The target was a LOG family protein from a Calditrichota bacterium, possibly a single domain of it: MNKLKIIGVMGSGNDEHLEFSEPLGKWIAESGFHLLTGGGGSGVMQVVSKTFVETKKRSGLSLGVIPGKVENRKYKSHSGYPNPWIEVPLYTHLPFSGKKGTDPLSRNHINILSADYIVVLPGSYGTISEVELALQYNKPAVGFYKNFLLLTKMNIKIPHFNKLEEVSDYILKRIKI

The starting design was a 63-residue minibinder: MYTAVVVPAGADDDSDDAVVLTGNYLAEAVQQVFEYQEETGGDYRVTIRDEDGEALLEFPIEN

Predicted structure:
């Protein structure tokens, strides 16, 4: 069975980090991978999903694992989810993310477990939760940023590069196709 | 539950000036540490432990 590998992308829910997020989305698409995000309508998740879908030369799909809840036997996804560039939304009853992203009821576990490789863009405390899960599950991860001050201050070390070519080379040498 | 012990940079680990911060999640405990440092303006050594008492992170935090 031949299946496309899945690249998970994590980063700021508010800041777009266009220098990194736009070229990353295009690269994932052109490289023949699926894109996996949390499906959010702002920041890194939105930009990467948009540029991925807008890239004409691609084989993969934009996947999103959507936070939501069931109350009174009715489902409601989190407001602003999924963004318009999630082609395959996987709706969950898992309402937590952000700083509570390691909670058993966080959909972040699904994102981290399902990705074959993870790319970390700059973010805040919610992104720290996702990095924590990547380490916990021994998921391969690489940073794409010039500075991620919070990770540096916490003395958390992951391989990282500020040029797409370096990230591409790092992933392609390690991800088995 | 995570426990962050925040000790002034030049002090012993058992200093009377040590502060203990807690959170149900690592990200919450870390946020409290940085907010504490921002509020006080001090330099500290930080150790964050899990529920079993195992040190997960150790790092300095400086102005």
């Amino acid at each position: 069975m031949n299946k496309l590998k899945i690249i998970g992308v994590m980063g700021s829910g508010n800041d777009e980090h266009l220098e990194f997020s736009e070229p990353l989305g295009k690269w994932i698409a052109e490289s023949g991978f699926h894109l996996l995000t949390g499906g959010g309508g702002s920041g890194v998740m939105q930009v990467v999903s948009k540029t991925f879908v807008e890239t004409k030369k691609r084989s993969g799909l934009s996947l999103g694992v959507i936070p939501g809840k069931v109350e009174n036997r009715k489902y409601k996804s989190h407001s602003g989810y999924p963004n318009p560039w999630i082609e395959v939304p996987l709706y969950t009853h898992l309402p937590f993310s952000g700083k509570k992203g390691t909670d058993p009821l966080s959909r972040n576990h699904i994102n981290i477990l399902s990705a074959d490789y993870i790319v970390v863009l700059p973010g805040s405390y919610g992104t720290i939760s996702e990095v924590e899960l990547a380490l916990q599950y021994n998921k391969p991860a690489v940073g794409f940023y010039k500075n991620f001050l919070l990770l540096t201050k916490m003395n958390i070390k992951i391989p990282h590069f500020n040029k797409l070519e370096e990230v591409s080379d790092y992933i392609l040498k390690r991800i088995k196709i | 539950m995570y426990t962050a012990v925040v000790v002034p940079a030049g002090a012993d680990d058992d200093s009377d000036d040590a502060v203990v911060l807690t959170g149900n999640y690592l990200a919450e405990a870390v946020q409290q540490v940085f907010e504490y440092q921002e509020e006080t303006g001090g330099d500290y050594r930080v150790t964050i432990r899990d529920e079993d008492g195992e040190a997960l992170l150790e790092f300095p935090i400086e102005n």

The site combined helical target residues, including Y125, E132, L150, K153 and M154, with loop residues such as K99, K100 and D103. Binder helix 1 lay across it, presenting L26, A27, V30, Q31 and F34. At one end, binder loop residue Y25 met target K100 and hydrogen-bonded to D103; at the other, F59 on binder strand 4 rested against target K153 and M154. All structures and binding changes described here were computed, and none was confirmed by measurement.

Trial 1 made Q31->E in binder helix 1, where the glutamine lay against target K99 and Y125 and hydrogen-bonded to K99. Swapping in glutamate was predicted to leave an about equally good binder. E31 kept both neighbours and formed a salt bridge with K99, perhaps an even exchange because burying a charge has its own cost. The starting sequence remained the working design.

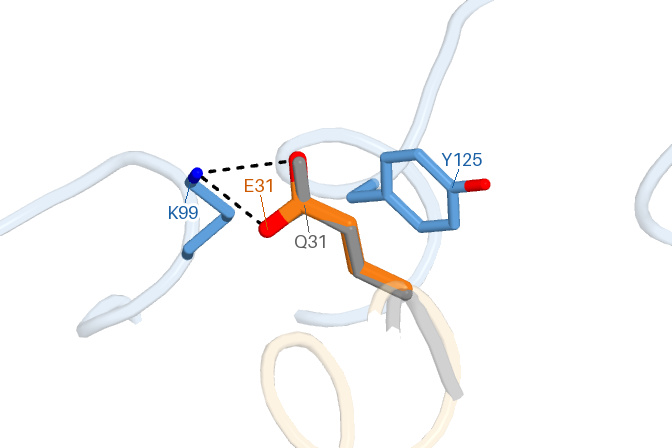
Q31->E beside target K99 and Y125, with the old side chain gray, the new one orange and target residues blue. The close-ups each come from a single predicted structure, whose polar contacts are dashed; the text follows the consensus of the predictions, so the two can differ.

Trial 2 combined L57->M + F59->W on strand 4. L57 only grazed target M154 and I156, while F59 sat against K153 and M154. The pair was predicted to reduce affinity and was dropped. The variant could not be placed reliably on the target. A more flexible chain at 57 or a larger ring at 59 could have been responsible.

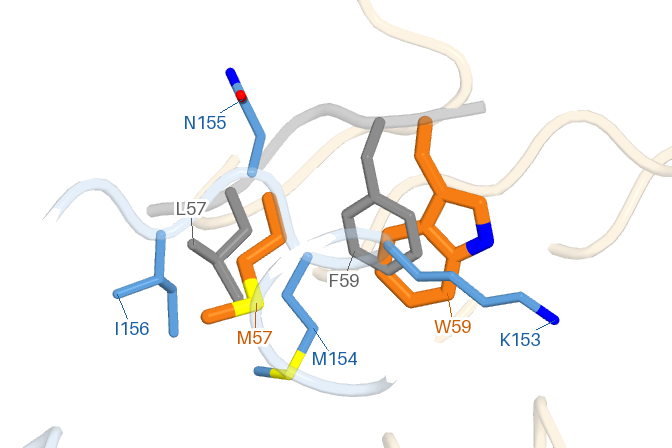
L57->M + F59->W near target K153, M154, N155 and I156.

Trial 3 tried F34->W, at a helix 1 phenylalanine that touched target L150, K153 and M154. Binding was predicted to be much poorer, and the edit was set aside. No dependable bound structure emerged. The hydrophobic patch formed by L150, M154 and the aliphatic stem of K153 may have had too little room for an indole.

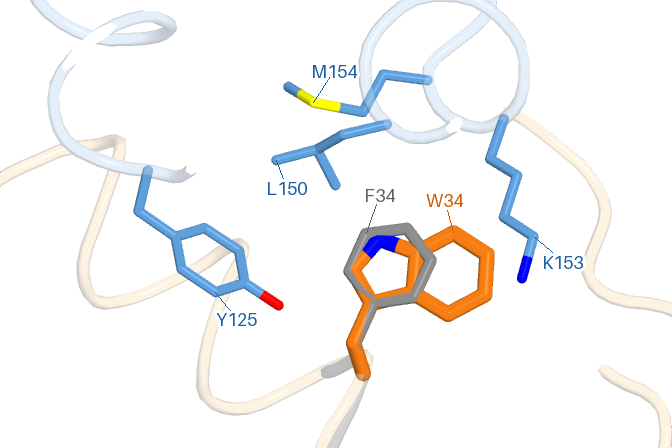
F34->W laid onto the earlier design's pose, with target Y125, L150, K153 and M154.

Trial 4 paired Y2->K + V30->A. Y2, on strand 1, brushed target E132, and V30, in helix 1, contacted Y125 and M154. The variant's computed affinity was far higher, and it became the working design. K2 had no persistent target contact and A30 touched only M154, but binder F34 now reached Y125 and L57 settled against M154. Trimming the valine plausibly let its neighbours sit closer, although neither edit was tested alone.

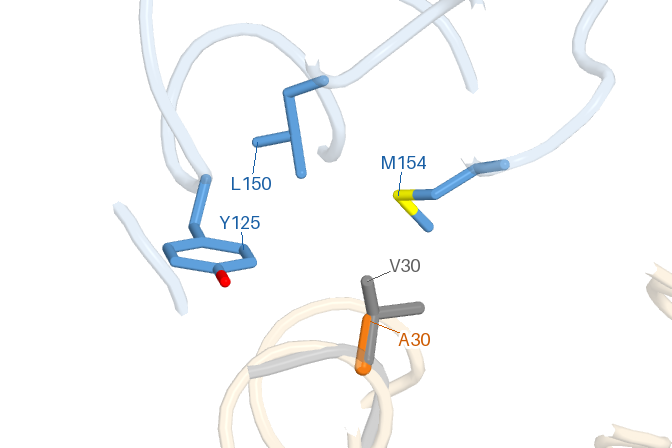
V30->A with target Y125, L150 and M154.

Trial 5 made D16->E in a binder loop that position 16 left without any steady hold on the target. Introducing it was predicted to raise binding, and it was carried forward. E16 also stayed clear of the target, so the contacts did not explain the gain.

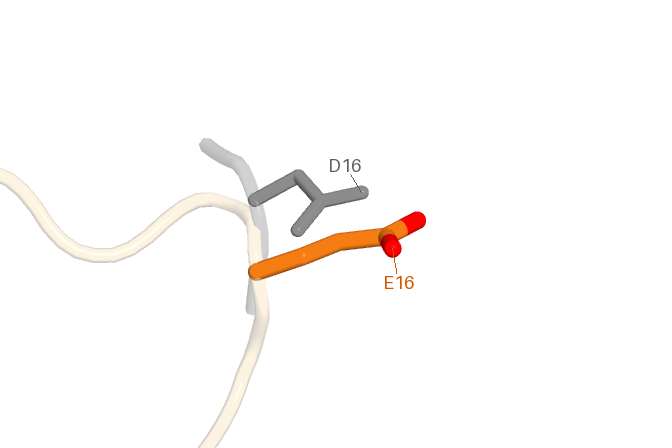
D16->E, with no target residue close enough to be drawn.

Trial 6 joined Q31->E + P60->S. Q31 still touched target K99 and Y125, with its hydrogen bond to K99, and P60 on strand 4 just reached K153. With these edits, the modelled binder appeared to bind more tightly, and both entered the working design. E31 formed the salt bridge with K99 and stayed against Y125, while S60 remained marginal to K153. Serine might have relaxed the strand, or the salt bridge might have counted for more than it had in the starting design; the trial could not separate the two.

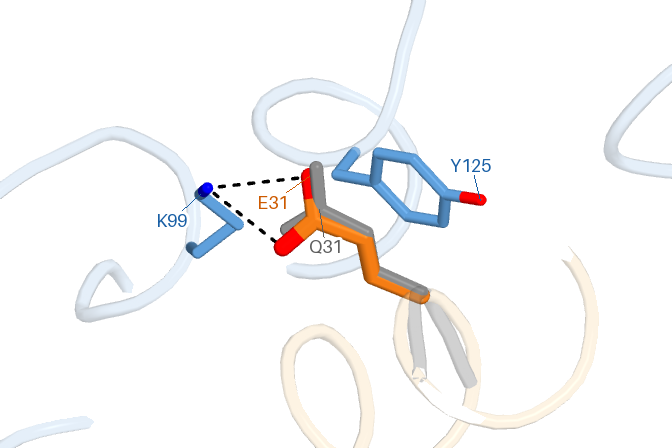
Q31->E with target K99 and Y125.

Trial 7 tested L57->E, where the strand 4 leucine now nestled against target M154 and I156. The swap was predicted to leave a much weaker binder and was not kept. The variant's placement was uncertain. A carboxylate beside two nonpolar side chains would probably lose water without finding a partner, as well as giving up leucine's hydrophobic contact.

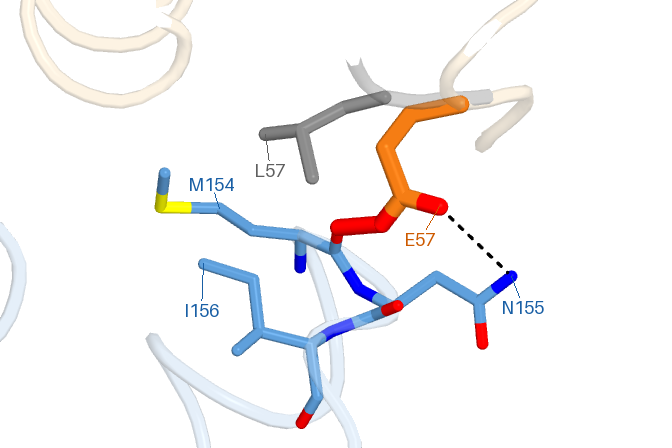
L57->E near target M154, N155 and I156.

Trial 8 combined E31->Q + F34->W in helix 1. E31 held the salt bridge to target K99 and touched Y125, and F34 contacted Y125, L150, K153 and M154. The combination was predicted to be strongly affinity-reducing and was discarded. It gave no trustworthy pose. Tryptophan was the likelier cause, since it had done similar harm alone, whereas glutamine had been present in earlier working designs.

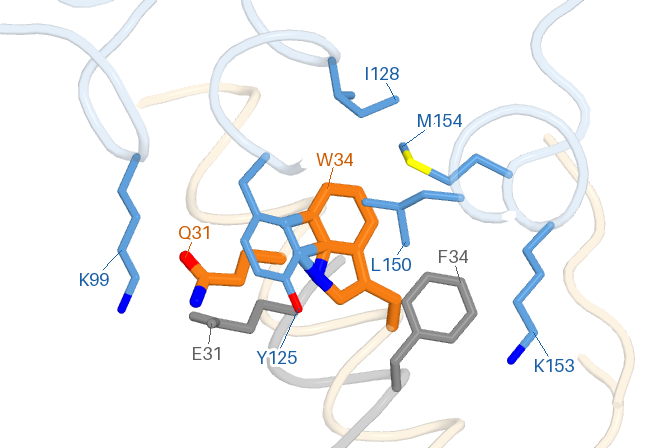
E31->Q + F34->W among target K99, Y125, L150, K153 and M154.

Trial 9 made Y25->V + A30->R. Loop residue Y25 lay against target K100 and D103 and hydrogen-bonded to D103, while A30 in helix 1 touched M154. Predicted binding was far poorer, so the working design stood. How the variant would sit was unresolved. Valine lacked tyrosine's reach and hydroxyl, and arginine put a long, charged chain where a methyl group had sufficed; either could have disrupted the fit.

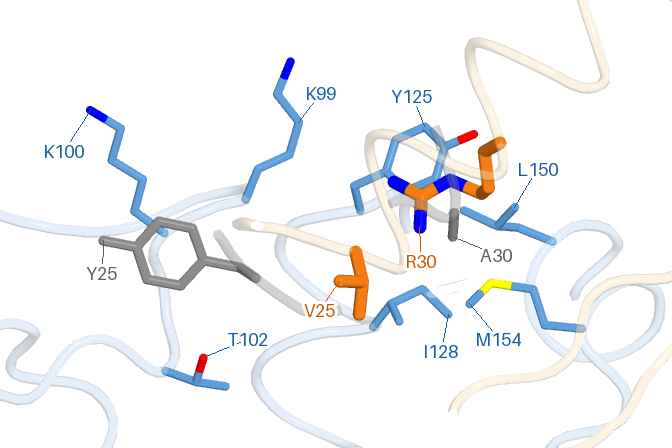
Y25->V + A30->R laid onto the earlier design's pose, near target K99, K100, T102, Y125 and M154.

Trial 10 tried A27->H, at a helix 1 alanine tucked against target K99 and Y125. The variant's computed affinity was much lower, and it was rejected. No convincing complex was obtained. The helix seemed to approach the target too closely here to accommodate an imidazole ring.

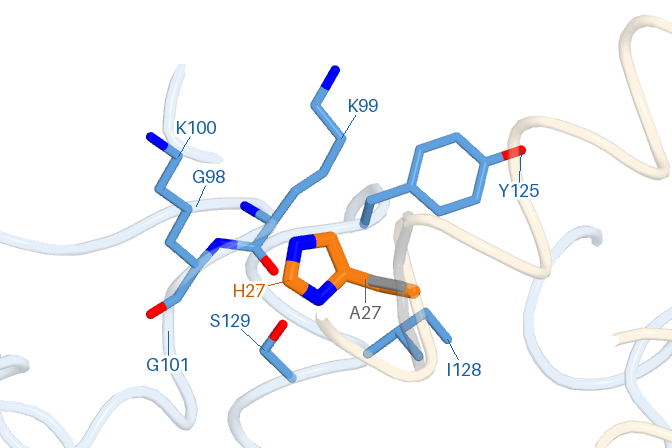
A27->H laid onto the earlier design's pose, with target residues G98 to G101, Y125, I128 and S129.

Trial 11 made F59->W alone, replacing the strand 4 ring that rested on target K153 and M154. Introducing it was predicted to lower binding sharply, and phenylalanine was retained. W59 kept both contacts and even added a hydrogen bond to the backbone of K153, so the contacts did not account for the loss. The larger ring may have strained the surrounding fit, and may also have contributed to the result of trial 2.

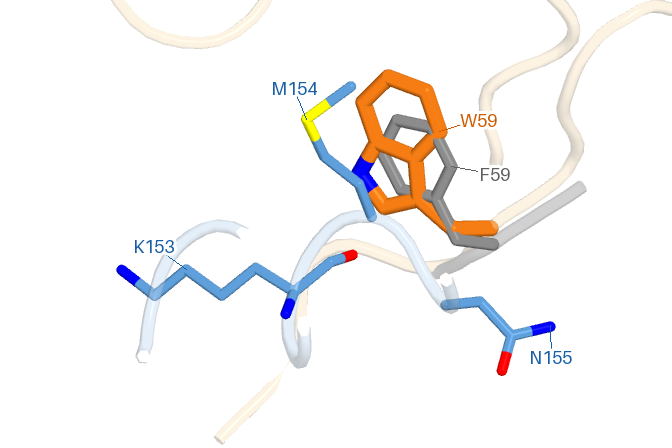
F59->W beside target K153, M154 and N155.

Trial 12 paired E31->D + L57->F. E31 in helix 1 bridged to target K99 and touched Y125; L57 on strand 4 contacted M154 and I156. The modelled variant appeared to bind far less tightly and was not taken forward. Its bound arrangement remained in doubt. Aspartate kept the charge but had less reach and is less suited to helices, while phenylalanine kept the hydrophobicity but added rigid bulk. Their effects could not be told apart.

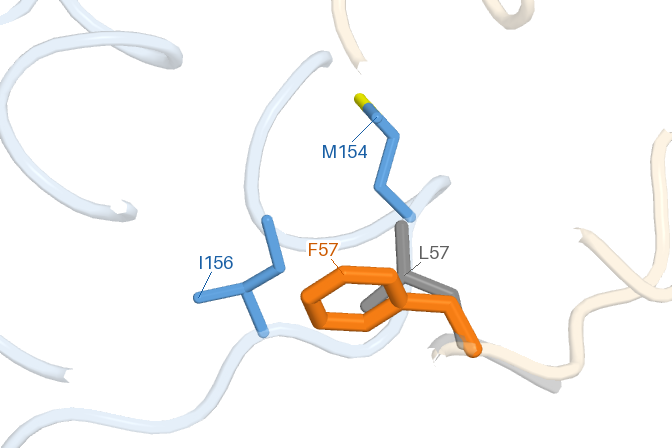
L57->F with target M154 and I156.

Trial 13 brought together L57->M + F59->K, changing the strand 4 residues that covered target M154 and I156, and K153 and M154, respectively. These swaps were predicted to leave a far weaker binder, and neither was adopted. The variant had no well-defined position on the target. Lysine removed an aromatic surface and would have put positive charge near K153, a plausible penalty, although methionine was never tested separately.

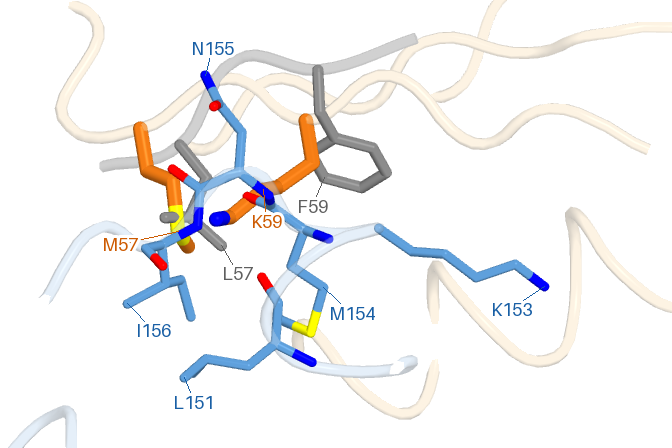
L57->M + F59->K laid onto the earlier design's pose, near target L151, K153, M154, N155 and I156.

Trial 14 tested E31->R, at the helix 1 glutamate that paired with target K99 and lay against Y125. The edit was predicted to reduce affinity greatly and was dropped. No reliable pose was found. Because neutral glutamine had been tolerated, repulsion from K99 or arginine's extra length seemed a better explanation than loss of the salt bridge alone.

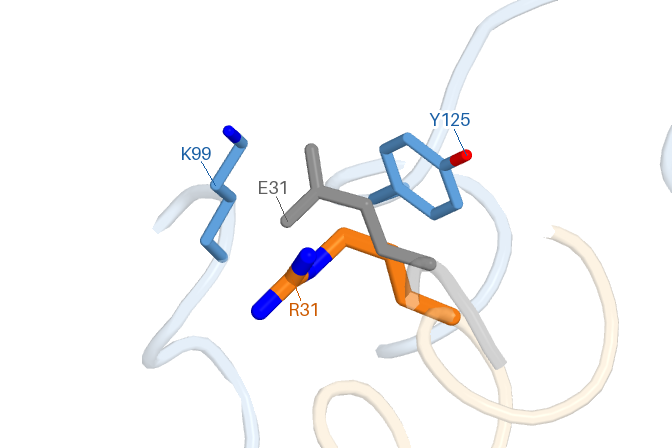
E31->R with target K99 and Y125.

Trial 15 made F34->L, where the helix 1 ring spanned target Y125, L150, K153 and M154. Binding was expected to be much poorer, and the working design was unchanged. The variant could not be positioned with confidence. Leucine was presumably too small and the wrong shape to cover the patch. Taken with the tryptophan result, this suggested a close fit to phenylalanine that hydrophobicity alone could not replace.

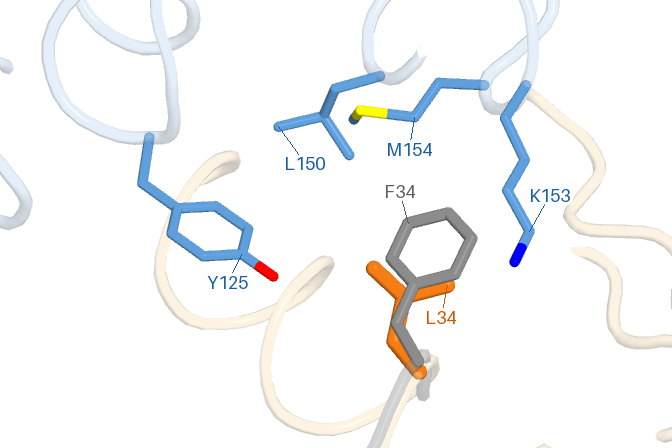
F34->L among target Y125, L150, K153 and M154.

Trial 16 combined E31->D + F59->S. E31 in helix 1 engaged target K99 and Y125, and F59 on strand 4 engaged K153 and M154. The variant's predicted affinity was far lower, and it was set aside. Its pose was again uncertain. Serine would have left much of the nonpolar surface under F59 uncovered, and aspartate may have fallen short of K99, but neither was examined alone.

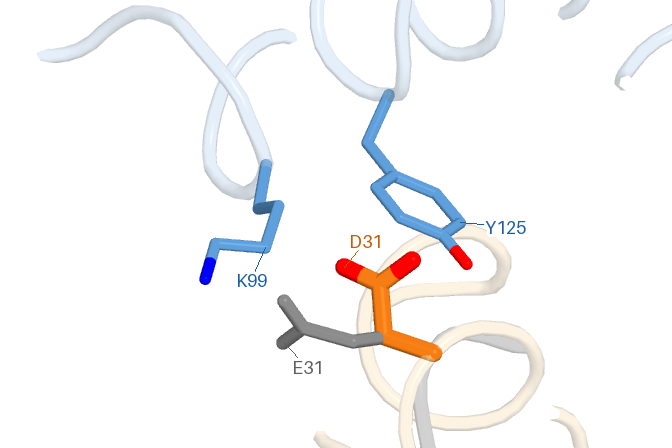
E31->D laid onto the earlier design's pose, with target K99 and Y125.

The best design overall was the one from trial 6, carrying Y2->K + D16->E + V30->A + Q31->E + P60->S. It was predicted to bind far better than the start, with a confidently modelled interface that also included binder E28 against target K99 and a backbone hydrogen bond from binder E58 to target N155.

Its sequence was: MKTAVVVPAGADDDSEDAVVLTGNYLAEAAEQVFEYQEETGGDYRVTIRDEDGEALLEFSIEN

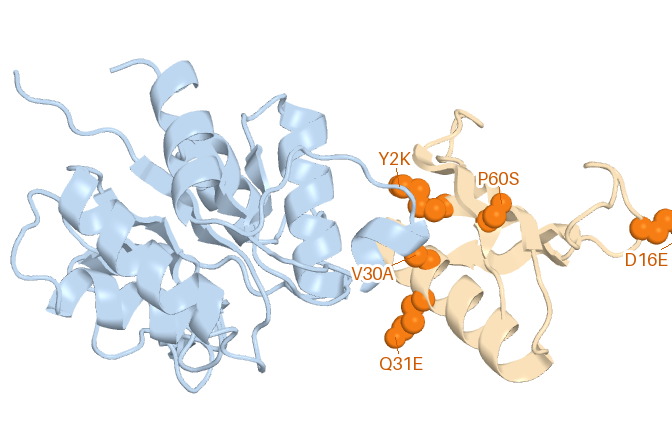
The final complex, with the target pale blue, the binder pale orange and side chains that differ from the start as orange spheres.

For this target, the predictions favored a close-lying helix 1 and a nonpolar contact from strand 4, converging on target M154. In the helix, that meant alanine at 27 against target K99 and Y125, and phenylalanine at 34 over Y125, L150, K153 and M154. Alanine at 30 belonged to the largest gain, though it shared that result with K2. Position 31 suited glutamate or glutamine facing K99. On the strand, the preferred residues were leucine at 57, against M154 and I156, and phenylalanine at 59, against K153 and M154. Binder Y25 and L26 completed the interface at target D103 and E132, but the first was changed only in a pair and the second was never varied. E16 and S60 were worth retaining, without a clear explanation in their contacts.

The predictions argued against histidine at 27, arginine at 31, leucine at 34, glutamate at 57, and tryptophan at either 34 or 59. Valine at 25, arginine at 30, aspartate at 31, methionine or phenylalanine at 57, and lysine or serine at 59 appeared only in unfavorable pairs, so each was suspect but individually unproven. Overall, they favored side chains that matched the available space, with no added bulk at close contacts and no charge against the nonpolar patch.